The target is a bacterial ferric uptake regulator of the Fur family: MNNKSQYKTKQRAEITAYLMSKSGEHVTVNDVCKHFEEMGKPIGVTTVYRQLDKMVEEGIVNKYTLDSKSSACYEYVDEHDHSHGLKKCYHCKCDKCGKVIHLHCGEIEELNRHIEDKHGFIINSKRTVFYGLCEECRKAEA

The starting design is a 66-residue minibinder: MNEYEFDEFFYLAYEFFRRQMGGADDDEAEREIERKMQEAMRLFREFAARGLSFEDLMREFLRRFQ

In silico complex, binder last:
Amino acid sequence: MNNKSQYKTKQRAEITAYLMSKSGEHVTVNDVCKHFEEMGKPIGVTTVYRQLDKMVEEGIVNKYTLDSKSSACYEYVDEHDHSHGLKKCYHCKCDKCGKVIHLHCGEIEELNRHIEDKHGFIINSKRTVFYGLCEECRKAEA
Amino acid sequence: MNEYEFDEFFYLAYEFFRRQMGGADDDEAEREIERKMQEAMRLFREFAARGLSFEDLMREFLRRFQ
Repeated sequence: MNNKSQYKTKQRAEITAYLMSKSGEHVTVNDVCKHFEEMGKPIGVTTVYRQLDKMVEEGIVNKYTLDSKSSACYEYVDEHDHSHGLKKCYHCKCDKCGKVIHLHCGEIEELNRHIEDKHGFIINSKRTVFYGLCEECRKAEA
Repeated sequence: MNEYEFDEFFYLAYEFFRRQMGGADDDEAEREIERKMQEAMRLFREFAARGLSFEDLMREFLRRFQ
């Protein structure tokens, strides 16, 4: 059916537009599903997973795997930011509440250079997560 | 329960149902996963509204969908 093919193309365009509107932020599959629901155009979970995975293979979306029990985060790759400067995003995850914090600190780039220069190792930021306690959970324990 | 626990549950539920289907990707398998996901998300919202823990939710999820 030609309508099926046209419908899938339109869904991909809308997913891409949503990710572009969230430039610099990370989006989960659930966030995409909620967005489509809010537009009155519900989309299937499996469809979103397939579309995002295909976009990752094509290099237009970055996928960040936080741990084995967390949704992956997806981020649109800006064509002008194909360099790897500020686009190297690291994550902190709170052990108690699960809050995710995004890091773009210059100090982490200094750490990366040190590890490469002194230890011969290149950190994979897409799979690196710092675990600990967020400010809110630390204050709750005080 | 908080929004981060919702995202974790969403992912865990999806992976659980996908494995139950043995990796099948035909239209029937997709519709079944979608129906189960909607049921699982309703369960999350019920437990969150009642102030129940994530651990209680996971226990009931496994009992209901095993």

The binder's first helix lies against target Asn30, Tyr49 and the loop from Lys69 to Ser71, while its amino-terminal end reaches target Cys97 to Lys99. Its second helix meets the target helix bearing Val45, Thr46 and Arg50.

Structures and outcomes here are computed, not measured: each effect comes from comparing how predicted interfaces score. Every variant is built from the best design so far, called the reference, and judged against it. All mutations are in the binder.

## Variant 1: Y14I

Tyr14, in the first helix, rests against target Val45, Thr46 and Tyr49. Can isoleucine take its place?

Predicted binding is reduced, and the binder cannot be placed with confidence. The shorter, branched side chain probably cannot span the surface that the ring covers.

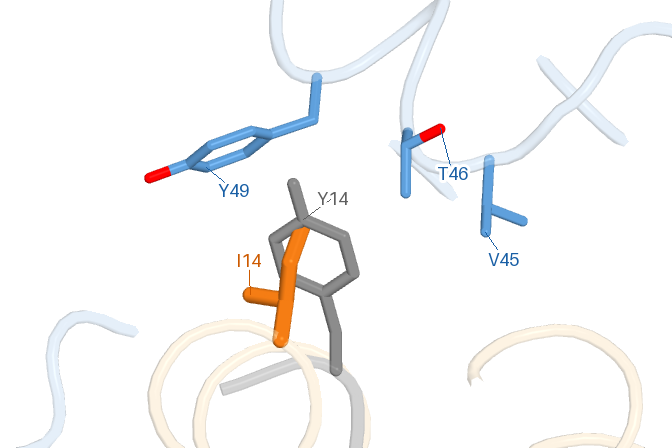
Y14I beside target Val45, Thr46 and Tyr49, with the old side chain gray, the new one orange and target residues blue. Dashes in these pictures mark polar contacts in a single prediction; a bond that most other predictions lack is treated as absent in the text.

## Variant 2: Y11Q

Tyr11, in the first helix, lies along target Lys69, Ser70 and Ser71. What does glutamine do here?

Predicted binding is essentially unchanged, so tyrosine stays. Gln11 touches target Ser71 and hydrogen-bonds to the backbone of Ala72, which may offset the lost ring contacts.

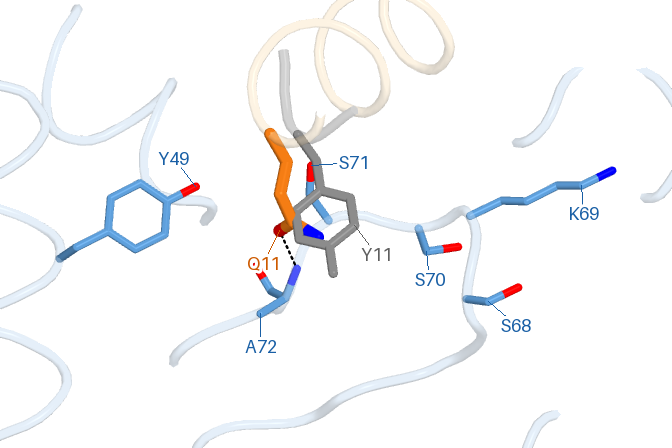
Y11Q with target Tyr49 and Ser68 to Ala72.

## Variant 3: L62R

Leu62, in the third helix, has no consistent contact with the target. Does arginine make a difference?

The variant comes out level in the prediction and is set aside. Arg62 finds no lasting partner either, as fits a position away from the interface.

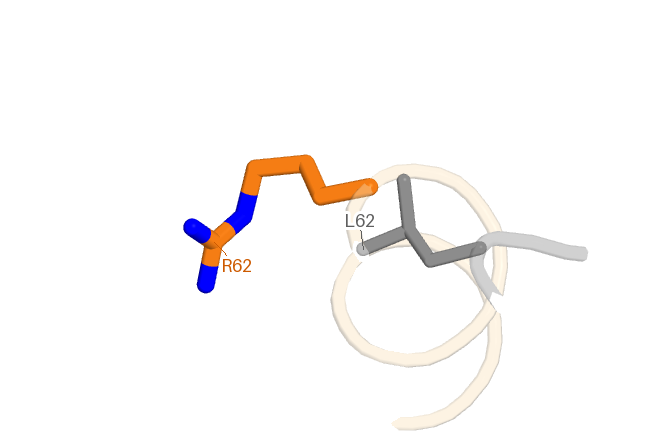
L62R, with no target residue near enough to draw.

## Variant 4: F6H+E34L

Phe6, in the first helix, touches target Asn30. Glu34, in the second, sits against target Gly44 and Val45 and hydrogen-bonds to the backbone of Val45 and Thr46. How do histidine and leucine fare in their places?

The pair brings a predicted loss, with no reliable binding arrangement. Leucine cannot make glutamate's side-chain hydrogen bonds, but either mutation could be responsible.

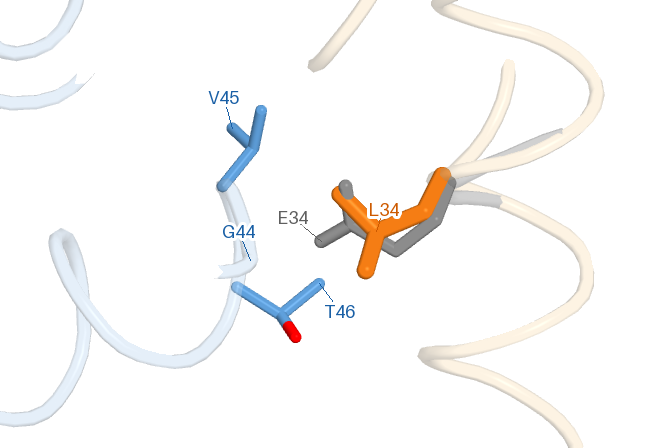
E34L, overlaid on the reference pose, with target Gly44, Val45 and Thr46.

## Variant 5: E8L

Glu8, in the first helix, only grazes target Lys69. What happens when it becomes leucine?

Predicted binding is improved, and this variant becomes the reference. Leu8 settles against target Lys69 and Ser70. Binder Tyr11 trades those contacts for target Ala72, and binder Tyr4 gains target Cys97. Lysine has a long hydrocarbon stem, which leucine may cover better than glutamate does.

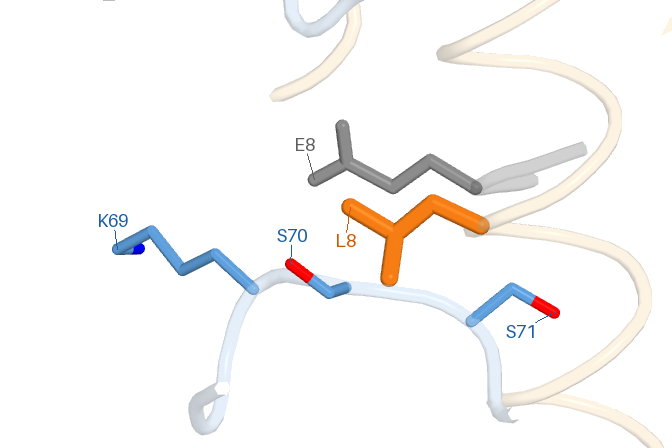
E8L with target Lys69, Ser70 and Ser71.

## Variant 6: E34L

Binder Glu34 hydrogen-bonds to the backbone of target Val45 and Thr46. What does leucine do as the only mutation?

Predicted affinity is much lower, and the binder's placement becomes uncertain. These target residues begin a helix, where exposed backbone NH groups welcome a carboxylate. Glutamate probably caps that helix, which leucine cannot do.

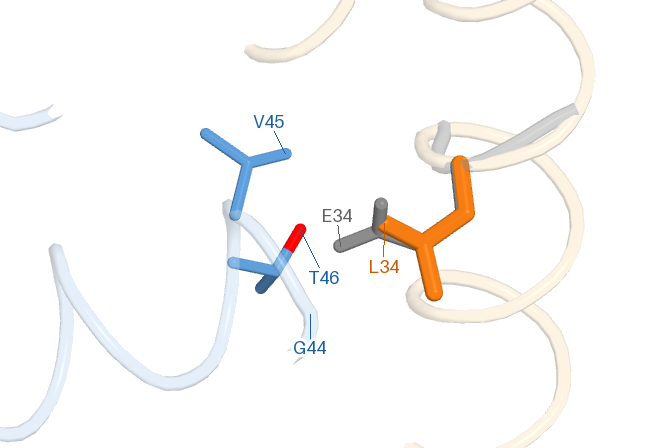
E34L on the reference pose, beside target Gly44, Val45 and Thr46.

## Variant 7: F10Y+D27F

Phe10, in the first helix, touches target Val29, Asn30 and Val45, while Asp27, in the second, forms a salt bridge with target Lys4. What follows from tyrosine at 10 and phenylalanine at 27?

The variant comes out far behind in the prediction, without a dependable pose. The added hydroxyl may crowd the interface, or replacing the acid may matter; the effects cannot be separated here.

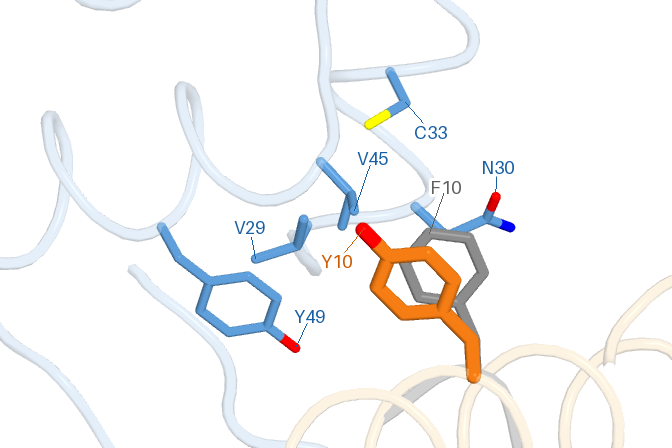
F10Y, overlaid on the reference pose, with target Val29, Asn30, Val45 and Tyr49.

## Variant 8: Y4I+E34R

Tyr4, early in the first helix, covers target Cys97, Gly98 and Lys99, and binder Glu34 bonds to the target backbone at Val45 and Thr46. Can isoleucine and arginine take over?

The predicted loss is large, and no trustworthy pose emerges. Both the missing ring and the reversed charge are plausible causes.

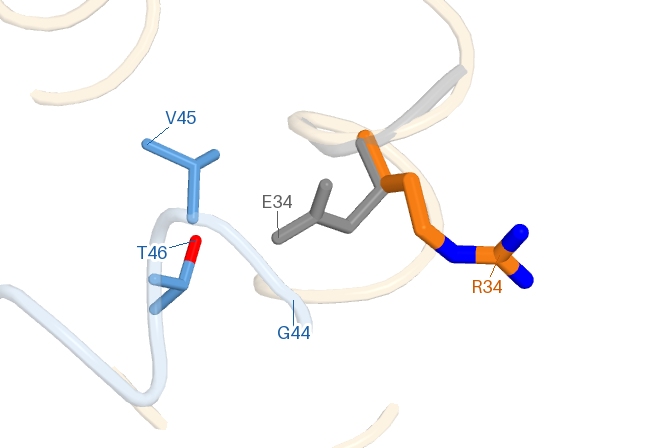
E34R, overlaid on the reference pose, with target Gly44, Val45 and Thr46.

## Variant 9: D25F

Asp25, in the loop between the first two helices, lightly brushes target Arg50. How does phenylalanine compare?

Predicted affinity is about the same, and aspartate stays. Phe25 makes no persistent target contact, so little seems to be given up or gained.

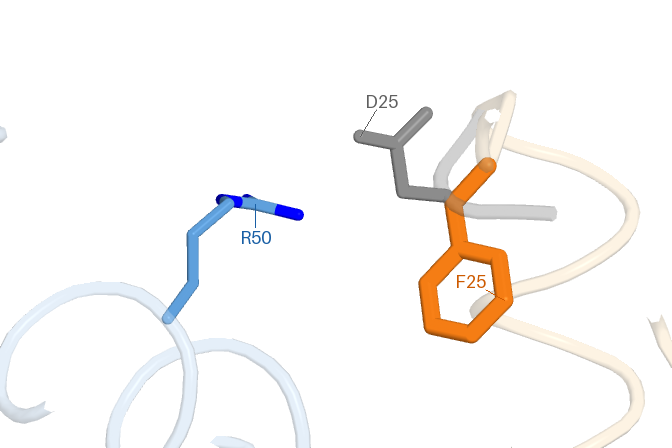
D25F with target Arg50.

## Variant 10: D7L

Asp7, in the first helix, hydrogen-bonds to target Asn30 but sits near the like charge of target Asp31. What does uncharged leucine bring?

Predicted binding is sharply reduced, leaving the pose in doubt. Losing the hydrogen bond probably costs more than removing the repulsion returns.

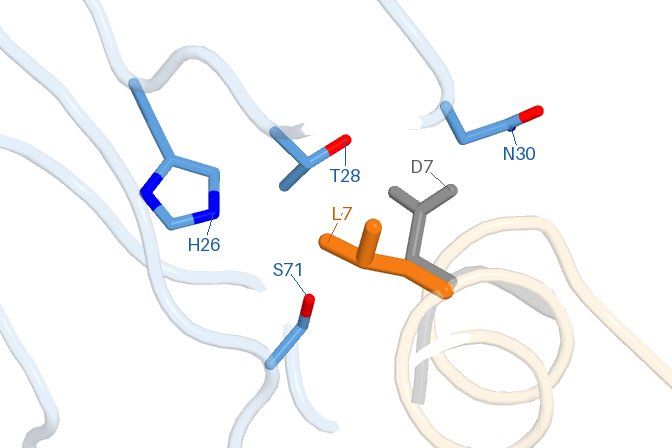
D7L on the reference pose, with target His26, Thr28, Asn30 and Ser71.

## Variant 11: E34R

Binder Glu34 meets target Gly44 and the backbone of Val45 and Thr46. How does arginine fare on its own?

It is far inferior by the score, with no reliable placement. Arginine donates hydrogen bonds where an acceptor seems needed, and its positive charge is poorly suited to the start of a helix. This mutation alone could account for the loss with Y4I+E34R.

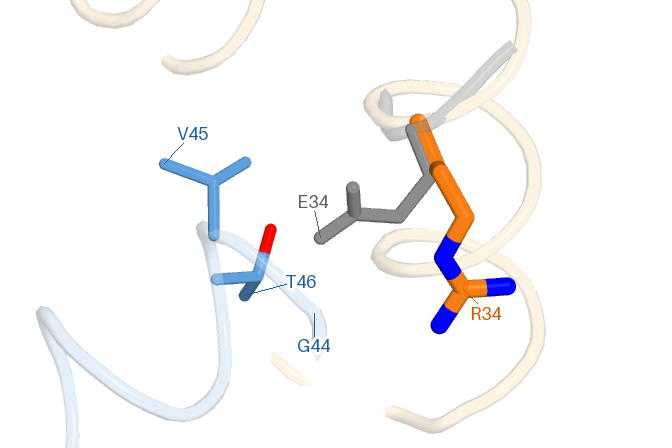
E34R on the reference pose, beside target Gly44, Val45 and Thr46.

## Variant 12: Y11L

In the reference, binder Tyr11 touches target Tyr49, Ser71 and Ala72. Does leucine suit this spot?

Predicted affinity is far lower, and the complex is not confidently modelled. Since glutamine is tolerated in the starting design, this position may need a side chain that can hydrogen-bond.

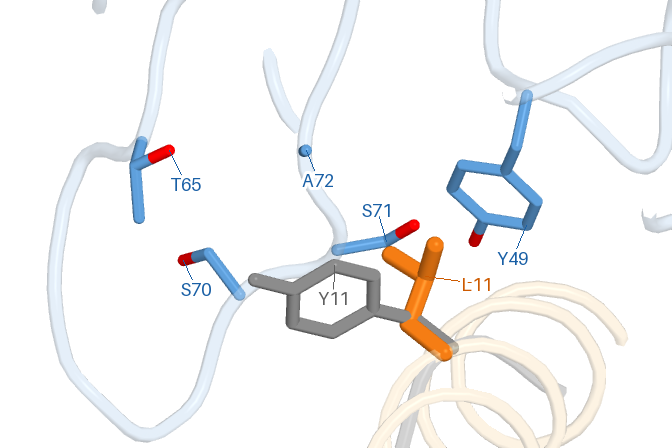
Y11L, overlaid on the reference pose, with target Tyr49, Ser71 and Ala72.

## Variant 13: D25P+D27P

Binder Asp25 skims target Arg50, and binder Asp27 pairs with target Lys4. What if both become proline?

The prediction is roughly a tie, and the reference stands. Neither proline keeps a regular target contact. The salt bridge appears dispensable, perhaps because water competes for its charges.

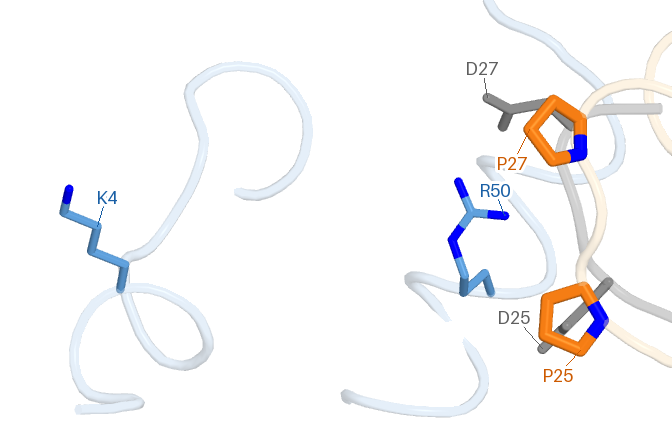
D25P+D27P with target Lys4 and Arg50.

## Variant 14: L12Y+I33T

Leu12, in the first helix, has a glancing contact with target Ser68, as does Ile33, in the second, with target Thr46. What comes of tyrosine at 12 and threonine at 33?

The variant falls behind in the prediction, and its pose is uncertain. Such marginal contacts do not explain the loss, and neither mutation can be singled out.

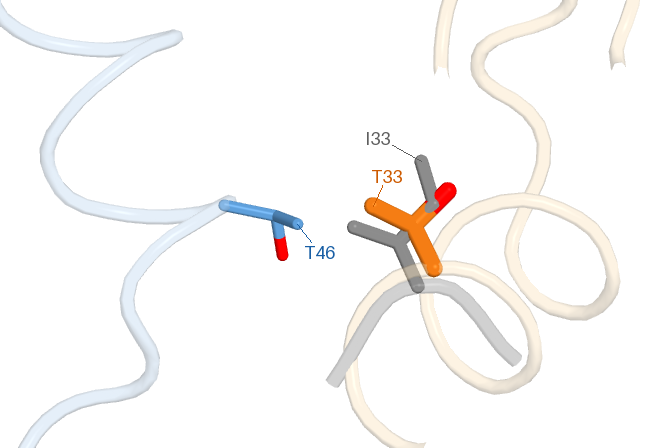
I33T with target Thr46.

## Variant 15: Y4N

Binder Tyr4 lies across target Cys97, Gly98 and Lys99. Can asparagine do the same job?

Predicted binding is reduced, with no convincing pose. Glycine leaves the target strand open to a broad, flat ring, and a small amide probably covers too little of it.

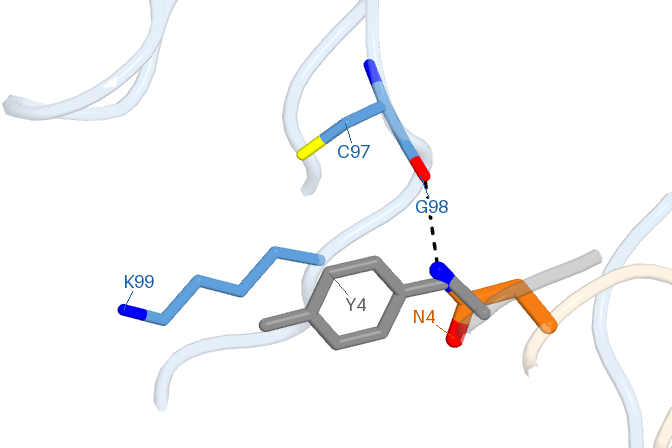
Y4N with target Cys97, Gly98 and Lys99.

## Variant 16: Y11D

The ring of binder Tyr11 rests among target Tyr49, Ser71 and Ala72. How does aspartate fare there?

The predicted gain is large, and Y11D joins E8L in the reference. Asp11 still touches target Ser71 and hydrogen-bonds to Tyr49 and the backbone of Ala72. A short carboxylate seems well placed to reach both partners, whereas glutamine bonds only to Ala72 and leucine's side chain can bond to neither.

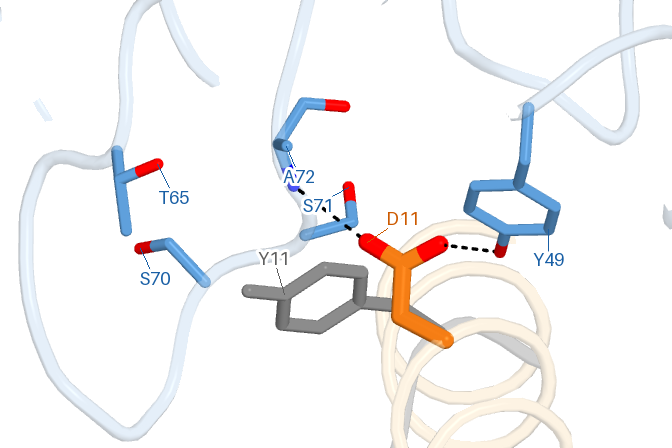
Y11D with target Tyr49, Ser71 and Ala72.

## Variant 17: F10L+M21Q

Binder Phe10 contacts target Val29, Asn30 and Val45, while Met21, late in the first helix, has no regular target partner. What do leucine at 10 and glutamine at 21 do?

The variant comes out ahead in the prediction, and both mutations enter the reference. Leu10 touches target Asn30, while Gln21 remains unengaged. The binder backbone gains hydrogen bonds to target Tyr49 at positions 10 and 11, and to target Arg50 at Ala24. Binder Ile33 closes on target Thr46, as binder Tyr14 and Glu34 stop resting against target Val45 and binder Asp7 is no longer near target Asp31.

A smaller residue at 10 may let the helix reseat, though neither mutation is tested alone.

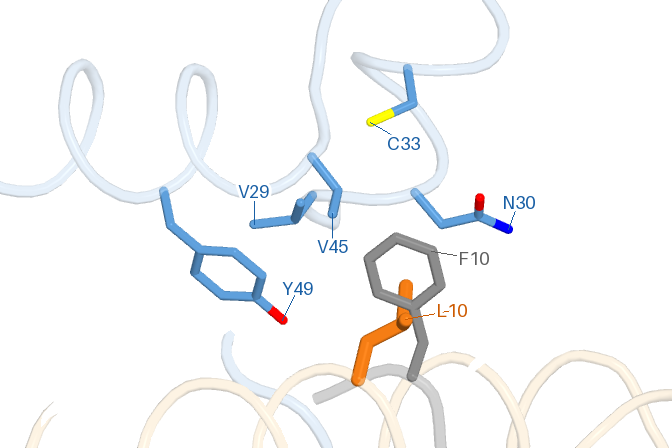
F10L with target Val29, Asn30, Val45 and Tyr49.

## Variant 18: D25S

Binder Asp25 now hydrogen-bonds to target Arg50 through its backbone. Does serine change matters?

Predicted binding holds about steady, so the reference is kept. Ser25 makes the same bond, and binder Tyr14 gains contact with target Thr46. A backbone interaction presumably depends little on the side chain.

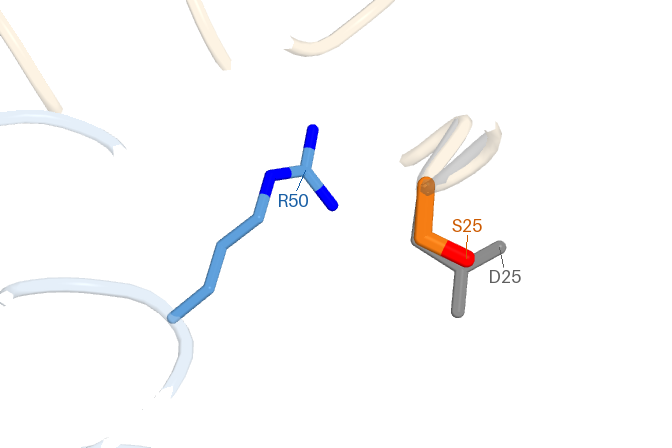
D25S with target Arg50.

## Variant 19: E3K+E30N

Glu3, in the first helix, just reaches target Lys34. Glu30, in the second, lies against target Thr46 and Arg50 and hydrogen-bonds to Thr47. How do lysine at 3 and asparagine at 30 compare?

The pair is about equal by the score and is not adopted. Lys3 forms a salt bridge with target Asp31, while Asn30 still touches target Thr46 and Arg50 but lacks the Thr47 bond. Binder Asp7 gains a hydrogen bond to target Thr28, and binder Tyr14 meets target Thr46. Meanwhile, binder Tyr4 leaves target Cys97, and target Arg50 loses its bonds to the binder loop and sits near the like charge of binder Arg18. These changes may cancel out.

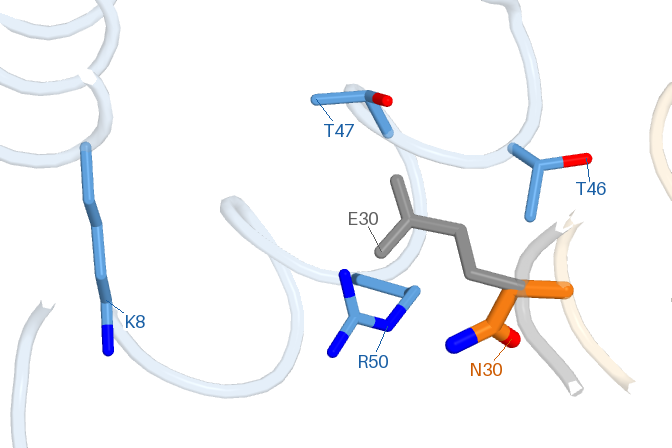
E30N with target Lys8, Thr46, Thr47 and Arg50.

## The resulting design

The best design carries E8L+F10L+Y11D+M21Q, with a confidently modelled interface and much higher predicted affinity than the start: MNEYEFDLFLDLAYEFFRRQQGGADDDEAEREIERKMQEAMRLFREFAARGLSFEDLMREFLRRFQ

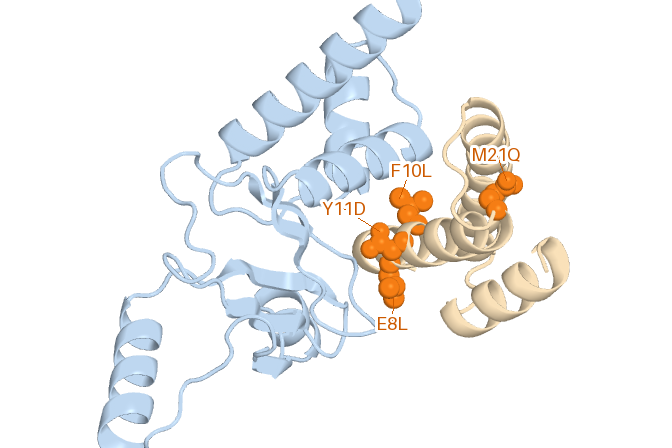
The whole final complex, with the target pale blue, the binder pale orange and side chains that differ from the start as orange spheres.

## What this target wants

The predictions favor acidic side chains placed to accept hydrogen bonds: binder Glu34 at the target helix beginning with Val45 and Thr46, binder Asp7 at target Asn30, and binder Asp11 between target Tyr49 and Ala72. Around these, they favor tyrosine at binder position 4 over target Cys97 to Lys99, tyrosine at 14 against target Tyr49, and leucine at 8 against target Lys69 and Ser70. Leucine at 10 and glutamine at 21 are supported only as a pair.

Binder positions 25 and 62 tolerate the mutations tried, and the salt bridge from 27 appears optional. The predictions argue against leucine at 7, 11 or 34, a positive charge at 34, and smaller, nonaromatic replacements for the rings at 4 and 14.